# Tuning an antibody against ribonuclease P protein

The target is the ribonuclease P protein component from Betaproteobacteria: MPVTRATFPRHYRLIKTDEFSSVFGFRKAVKSRHFLLHYRPQTESEQTGPRLGLVVAKRLLRRSVDRNLIRRLARESFRLIRSRLVQRDLVLRLATRPAELDRRALAEEMQSLFDKMSTTRR

The starting binder is an antibody Fv: VH: QVKLQQSGAEFVKAGASVKLSCKTSGYAAIYVPIHWVKQSPGQGLEWIGEIIISNGKINYNQKFKGKATLTVDKSSSTAYMHLNSLTSEDSAVYYCTSEFFDDFSWGQGTTVTVSS VL: DIELTQSPLSLPVSLGDQASISCTSSQSVADEYDTDFLHWYLQKPGQSPKLLIYTTSFRASGVPDRFSGSGSGTDFTLKISRVEAADLGIYFCSQLLEDSSTFGGGTKLEIK

Binder residues carry HC (heavy chain) or LC (light chain), unlabelled residues belong to the target, and numbering is sequential along each chain. All structures and binding changes here are computed predictions, not observations.

The heavy chain starts against a helix bearing T17, S21 and F24. The light chain lies across strand residues K28, A29, K31, L36 and Y39, and both chains reach loop arginines R27 and R59. Each step is compared with the working design, the best so far.

Step 1. What's the predicted binding outcome of HC F101S with LC D31G, F37M and S101E? Result: A reduction. HC F101 rests on F24, V55 and R93, and LC F37 on R27 through A29. Losing both rings may cost packing, but the variant has no reliable pose to check.

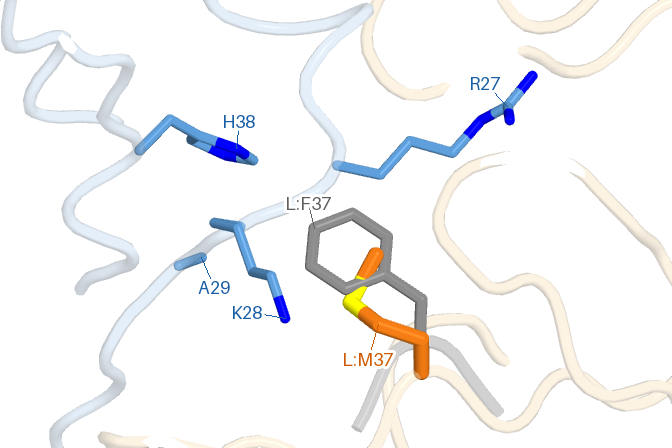
LC F37M beside R27, K28, A29 and H38, with the old side chain gray, the new one orange and target residues blue. Each close-up shows one of several predicted models, with close polar atoms joined by dashes; the discussion ignores those that don't recur across predictions.

Step 2. Is the variant with HC F101L, HC D103L and LC L97A predicted to bind less well than the working design? Result: No, far better. HC L101 keeps F24, leaves V55 and hydrogen-bonds to R93 through its backbone. LC A97 retains a backbone bond to R27, which needs no long side chain, and LC T56 gains a bond to K31. HC 103 makes no lasting contact either way. Credit cannot be divided, and all three carry forward.

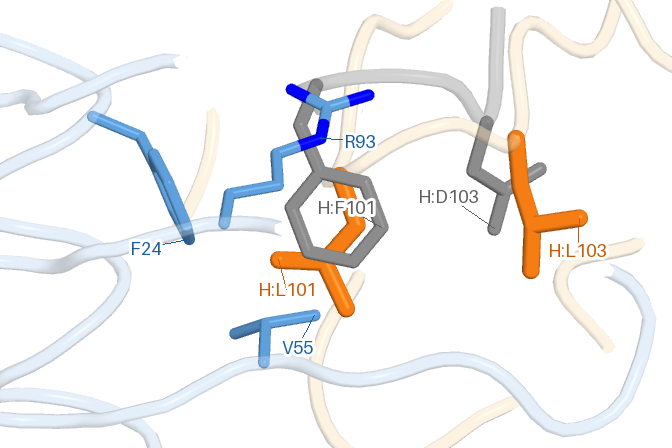
HC F101L and D103L, shown with F24, V55 and R93.

Step 3. Sort HC F100I with LC D34F, F37Y and S61G into one of three bins: stronger, weaker or unchanged. Result: Much weaker predicted binding. LC D34 forms a salt bridge with K28 and a hydrogen bond with Y39, and phenylalanine can supply neither. Glycine also removes the LC 61 side chain lying against R59. With no trustworthy pose, these are only suspects.

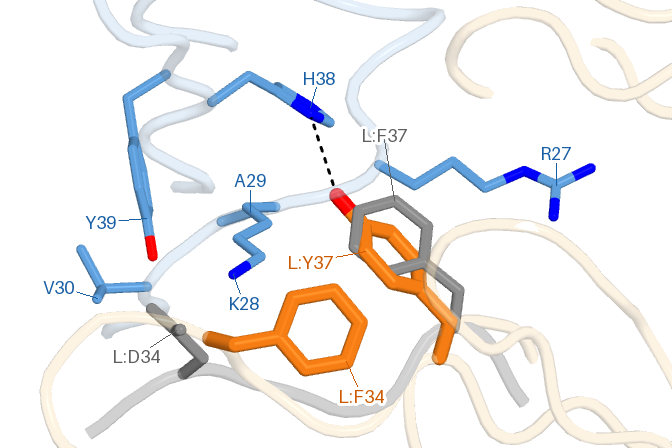
LC F37Y and D34F near R27 through V30, H38 and Y39.

Step 4. What do HC L101F, LC D34T and LC F37M do to predicted binding? Result: A large reduction. The original phenylalanine returns to the position facing F24, while the light chain gives up a charge paired with K28 and a ring covering R27 through A29 and H38. The model cannot place this variant convincingly, so the cause stays open.

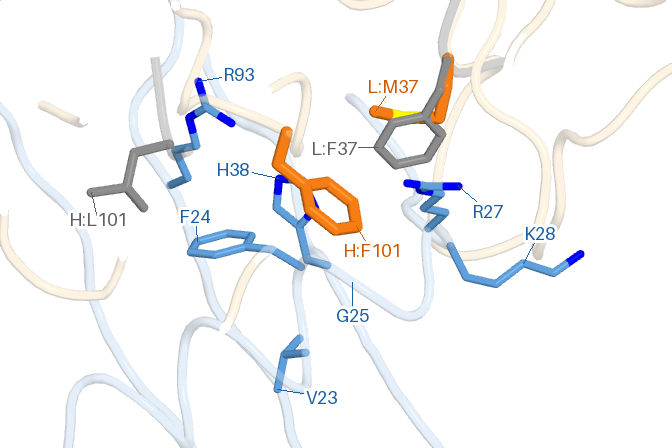
HC L101F and LC F37M laid onto the earlier pose, near F24, R27, K28 and R93.

Step 5. Is binding predicted to be poorer with HC E50N, F100L and L101M plus LC F58L? Result: Yes, much poorer. Neutral asparagine cannot reproduce the HC E50 salt bridge with R27, and leucine offers less surface than LC F58 spreads over K31, L36 and A95. Either could matter, though no dependable pose emerges.

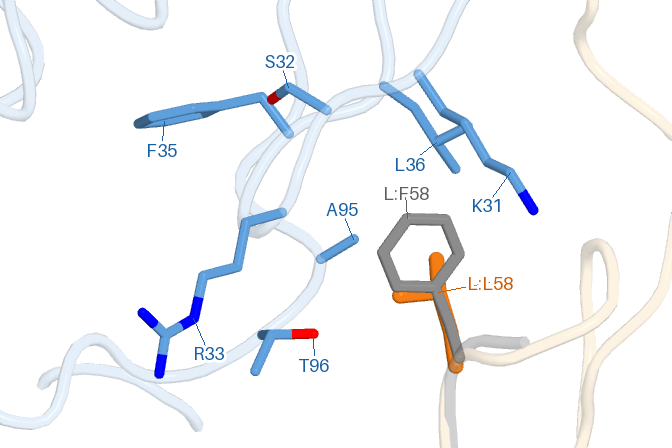
LC F58L laid onto the earlier pose, near K31, L36 and A95.

Step 6. Stronger, weaker or unchanged: where does HC L101I with LC T35G, T56P and S100Q belong? Result: Predicted to be far weaker, with no settled pose. LC T35 pairs backbone to backbone with A29 and packs against K31, which LC T56 hydrogen-bonds. Flexible glycine and rigid proline could disturb that arrangement, while isoleucine changes the branching beside F24.

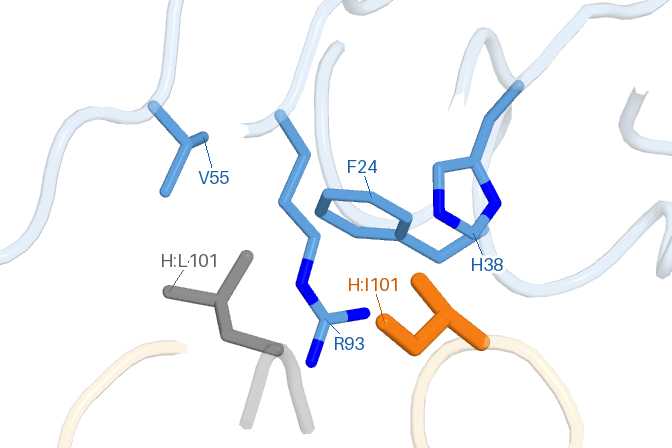
HC L101I laid onto the earlier pose, near F24, V55 and R93.

Step 7. What's the modelled outcome of HC Y27F with LC F58I and L96F? Result: A large reduction in binding. HC Y27 only grazes T17, but the other substitutions remove the ring over K31, L36 and A95 and add bulk against R27. A poorer fit is plausible, although the new pose is too uncertain to read.

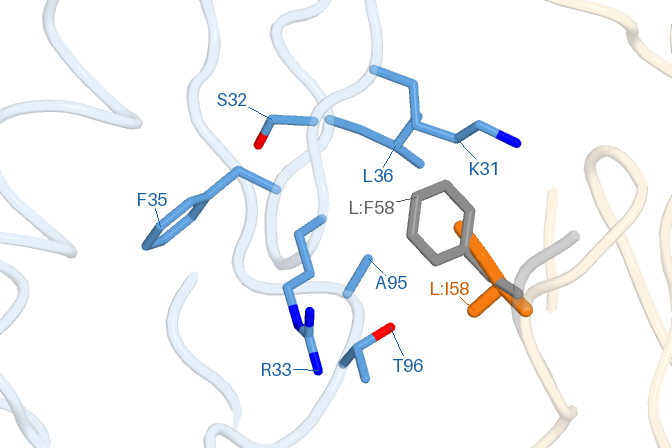
LC F58I near K31, L36, A95 and T96.

Step 8. Does the variant with HC Y31F, LC V29S and LC F58M bind less well in the model? Result: Yes, far less well. HC F31 still packs on T17 and D18, while LC S29 drops a faint contact with K28. LC M58 keeps K31 and L36 but misses A95. Nearby, LC Y54 loses its bond to the A95 backbone and LC T55 leaves L36. This patch seems to loosen, and a new HC D102 salt bridge with R93 does not make up for it.

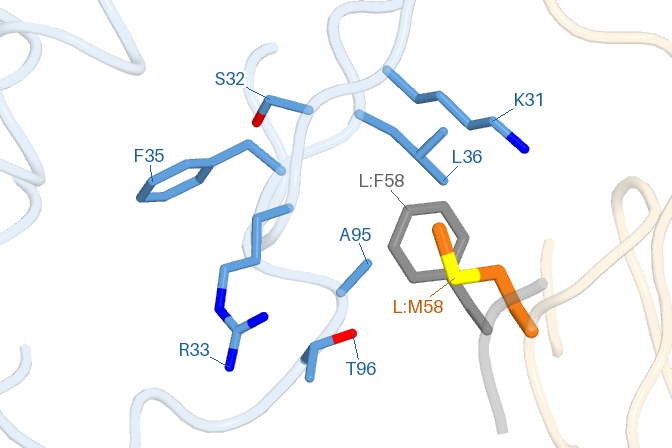
LC F58M near K31, L36 and A95.

Step 9. Sort LC D34T, F37M, L96E and E98P: stronger, weaker or unchanged? Result: Essentially no predicted change, so none is kept. LC T34 loses the K28 salt bridge but still bonds to Y39, and LC M37 still covers R27 through A29. LC E96 packs on R27, and LC P98 adds a backbone bond to it, while bonds to A95 and K31 vanish elsewhere. The first two substitutions also appear in step 4, so their effect apparently depends on their company.

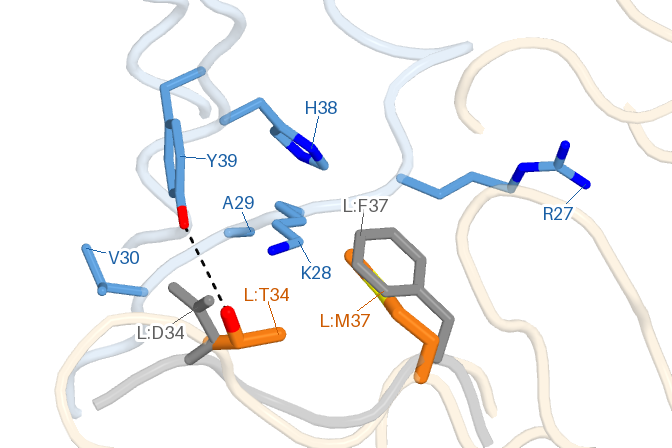
LC F37M and D34T near R27, K28, A29 and Y39.

Step 10. What's the predicted effect of HC Y31L with LC Y33F and S57G? Result: A large reduction in binding. HC Y31 packs on T17 and D18, LC Y33 brushes A29, V30 and K116, and LC S57 bonds to K31. Each substitution removes a hydroxyl, and losing the bond to K31 may hurt, but there is no credible pose to confirm it.

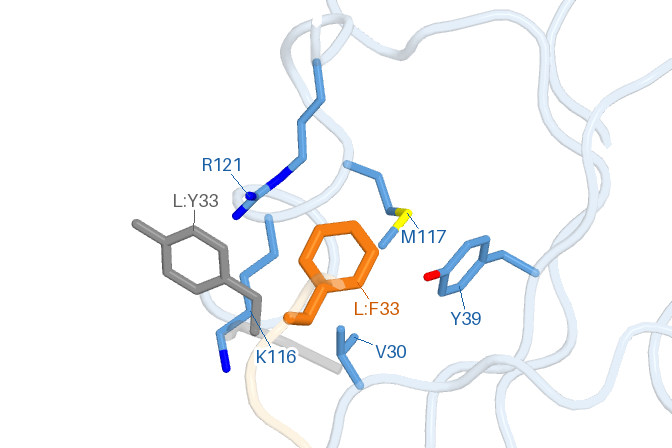
LC Y33F near V30, Y39, K116 and R121.

Step 11. Is HC L101Y with LC F58Y, S61N and L96P expected to bind less well than the working design? Result: Yes, by a wide margin. Tyrosines bring polar hydroxyls to the packing sites at F24 and L36, and proline constrains the loop touching R27. Any of these might interfere, and the pose is left unresolved.

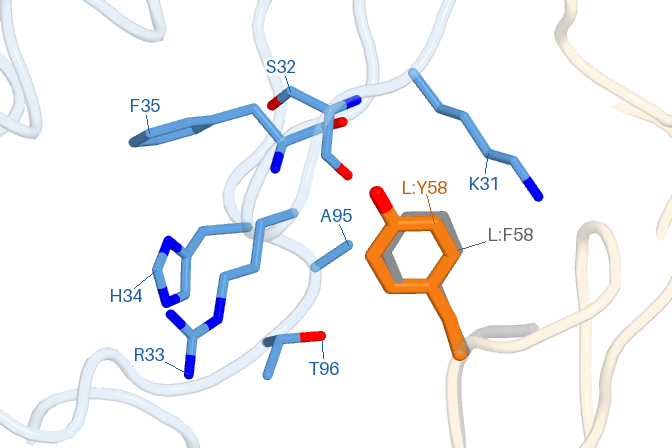
LC F58Y laid onto the earlier pose, near K31, A95 and T96.

Step 12. Which bin suits HC Y31N and L101F with LC Y33D and T56I: stronger, weaker or unchanged? Result: Stronger predicted binding. LC D33 turns a glancing contact into packing on K116 and a salt bridge with R121, a natural match for this basic patch. HC F101 reaches F20 as well as F24 and keeps the backbone bond to R93, and LC F58 picks up T96. These gains seem to outweigh lighter contact from HC N31 and the K31 bond that LC I56 cannot make. All four carry forward.

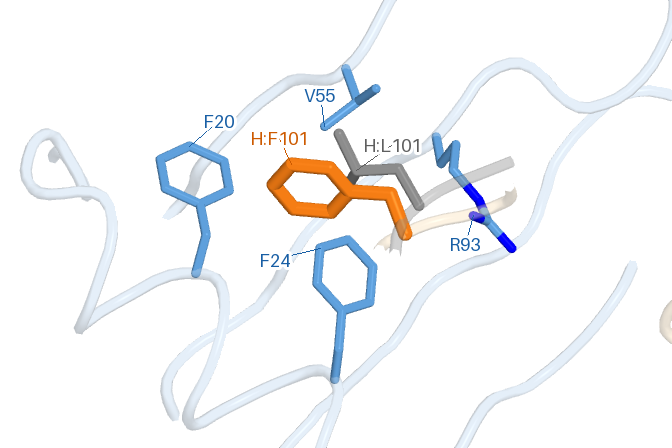
HC L101F near F20, F24, V55 and R93.

Step 13. What's the computed binding outcome of HC F101L with LC D31S, F58W and A60L? Result: A reduction. HC L101 loses F20 and the bond to R93, and LC S31 gives up a salt bridge with K28. LC W58 reaches nothing new, LC L60 makes no lasting contact, and LC T55 and S61 slip off L36 and R59. Leucine at HC 101 is part of the gain in step 2, so context probably matters here too.

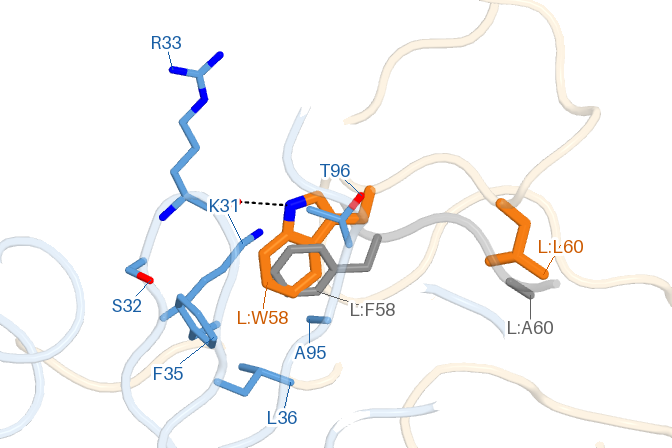
LC F58W and A60L, shown with K31, L36, A95 and T96.

Step 14. Is the variant with HC P33I, G56E and F100Y predicted to bind less well? Result: Yes, less well. HC I33 trades a faint touch of R27 for packing on F24, which HC Y100 and E99 now also reach. HC E56 finds no steady partner. These added contacts do not explain the decline.

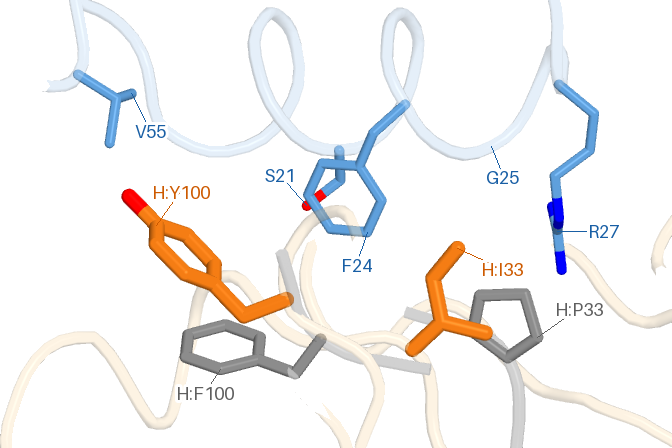
HC F100Y and P33I near S21, F24 and R27.

Step 15. Sort HC N31Y and P33I with LC V29G: stronger, weaker or unchanged? Result: No real predicted change, and none is adopted. HC Y31 packs on T17 and D18 and adds a backbone bond to S21, while HC I33 and LC G29 touch little or nothing. LC Y54 gains R93, but HC D102 loses its salt bridge with R59, so gains and losses may cancel.

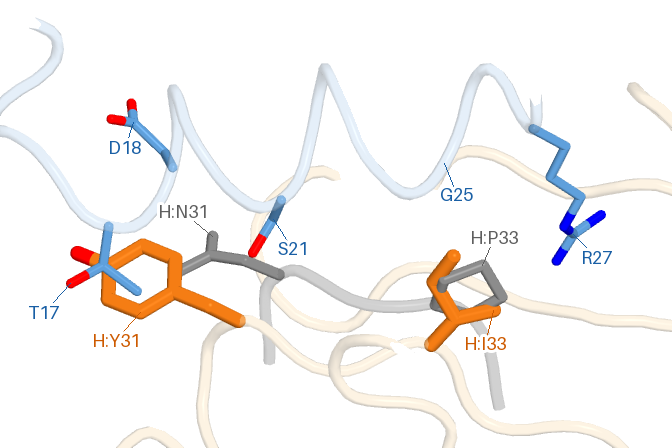
HC N31Y and P33I near T17, D18, S21 and R27.

The best design comes from step 12 and is predicted to bind far better than the start, with a confidently modelled interface. Its net substitutions are HC Y31N and D103L and LC Y33D, T56I and L97A.

Final sequence: VH: QVKLQQSGAEFVKAGASVKLSCKTSGYAAINVPIHWVKQSPGQGLEWIGEIIISNGKINYNQKFKGKATLTVDKSSSTAYMHLNSLTSEDSAVYYCTSEFFDLFSWGQGTTVTVSS VL: DIELTQSPLSLPVSLGDQASISCTSSQSVADEDDTDFLHWYLQKPGQSPKLLIYTISFRASGVPDRFSGSGSGTDFTLKISRVEAADLGIYFCSQLAEDSSTFGGGTKLEIK

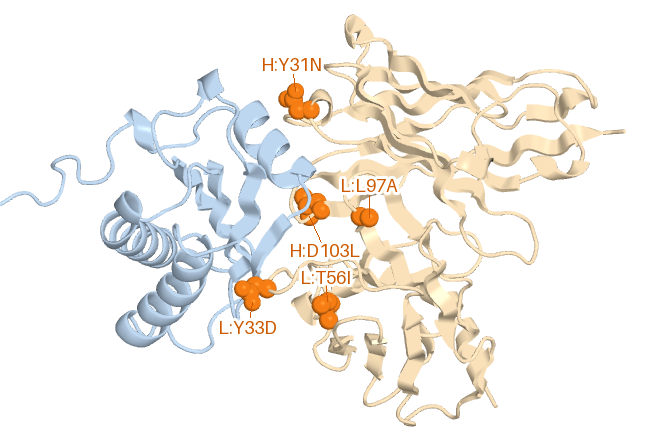
The final complex, with the target pale blue, the binder pale orange and side chains that differ from the start as orange spheres.

What does this target want? The predictions favor acidic side chains facing its basic surface: HC E50 and E99 at R27, HC D102 at R59, and LC 31 through 34 at K28, R121 and R122. They favor hydrophobic packing on F24 from HC 101, where phenylalanine also reaches F20 and leucine serves in some settings. LC F37 covers R27 through A29, with methionine tolerated in one combination, and LC F58 spans K31, L36, A95 and T96. Hydrogen bonds from LC T35 to A29, LC S57 to K31 and the LC 97 and 98 backbone to R27 complete the interface.

Since substitutions always come in groups, the cautions are inferences. The predictions argue against replacing LC F58, as every variant that does so fares worse, against glycine at the contacting positions LC 35, 57 and 61, and against assuming that more packing around F24 must help.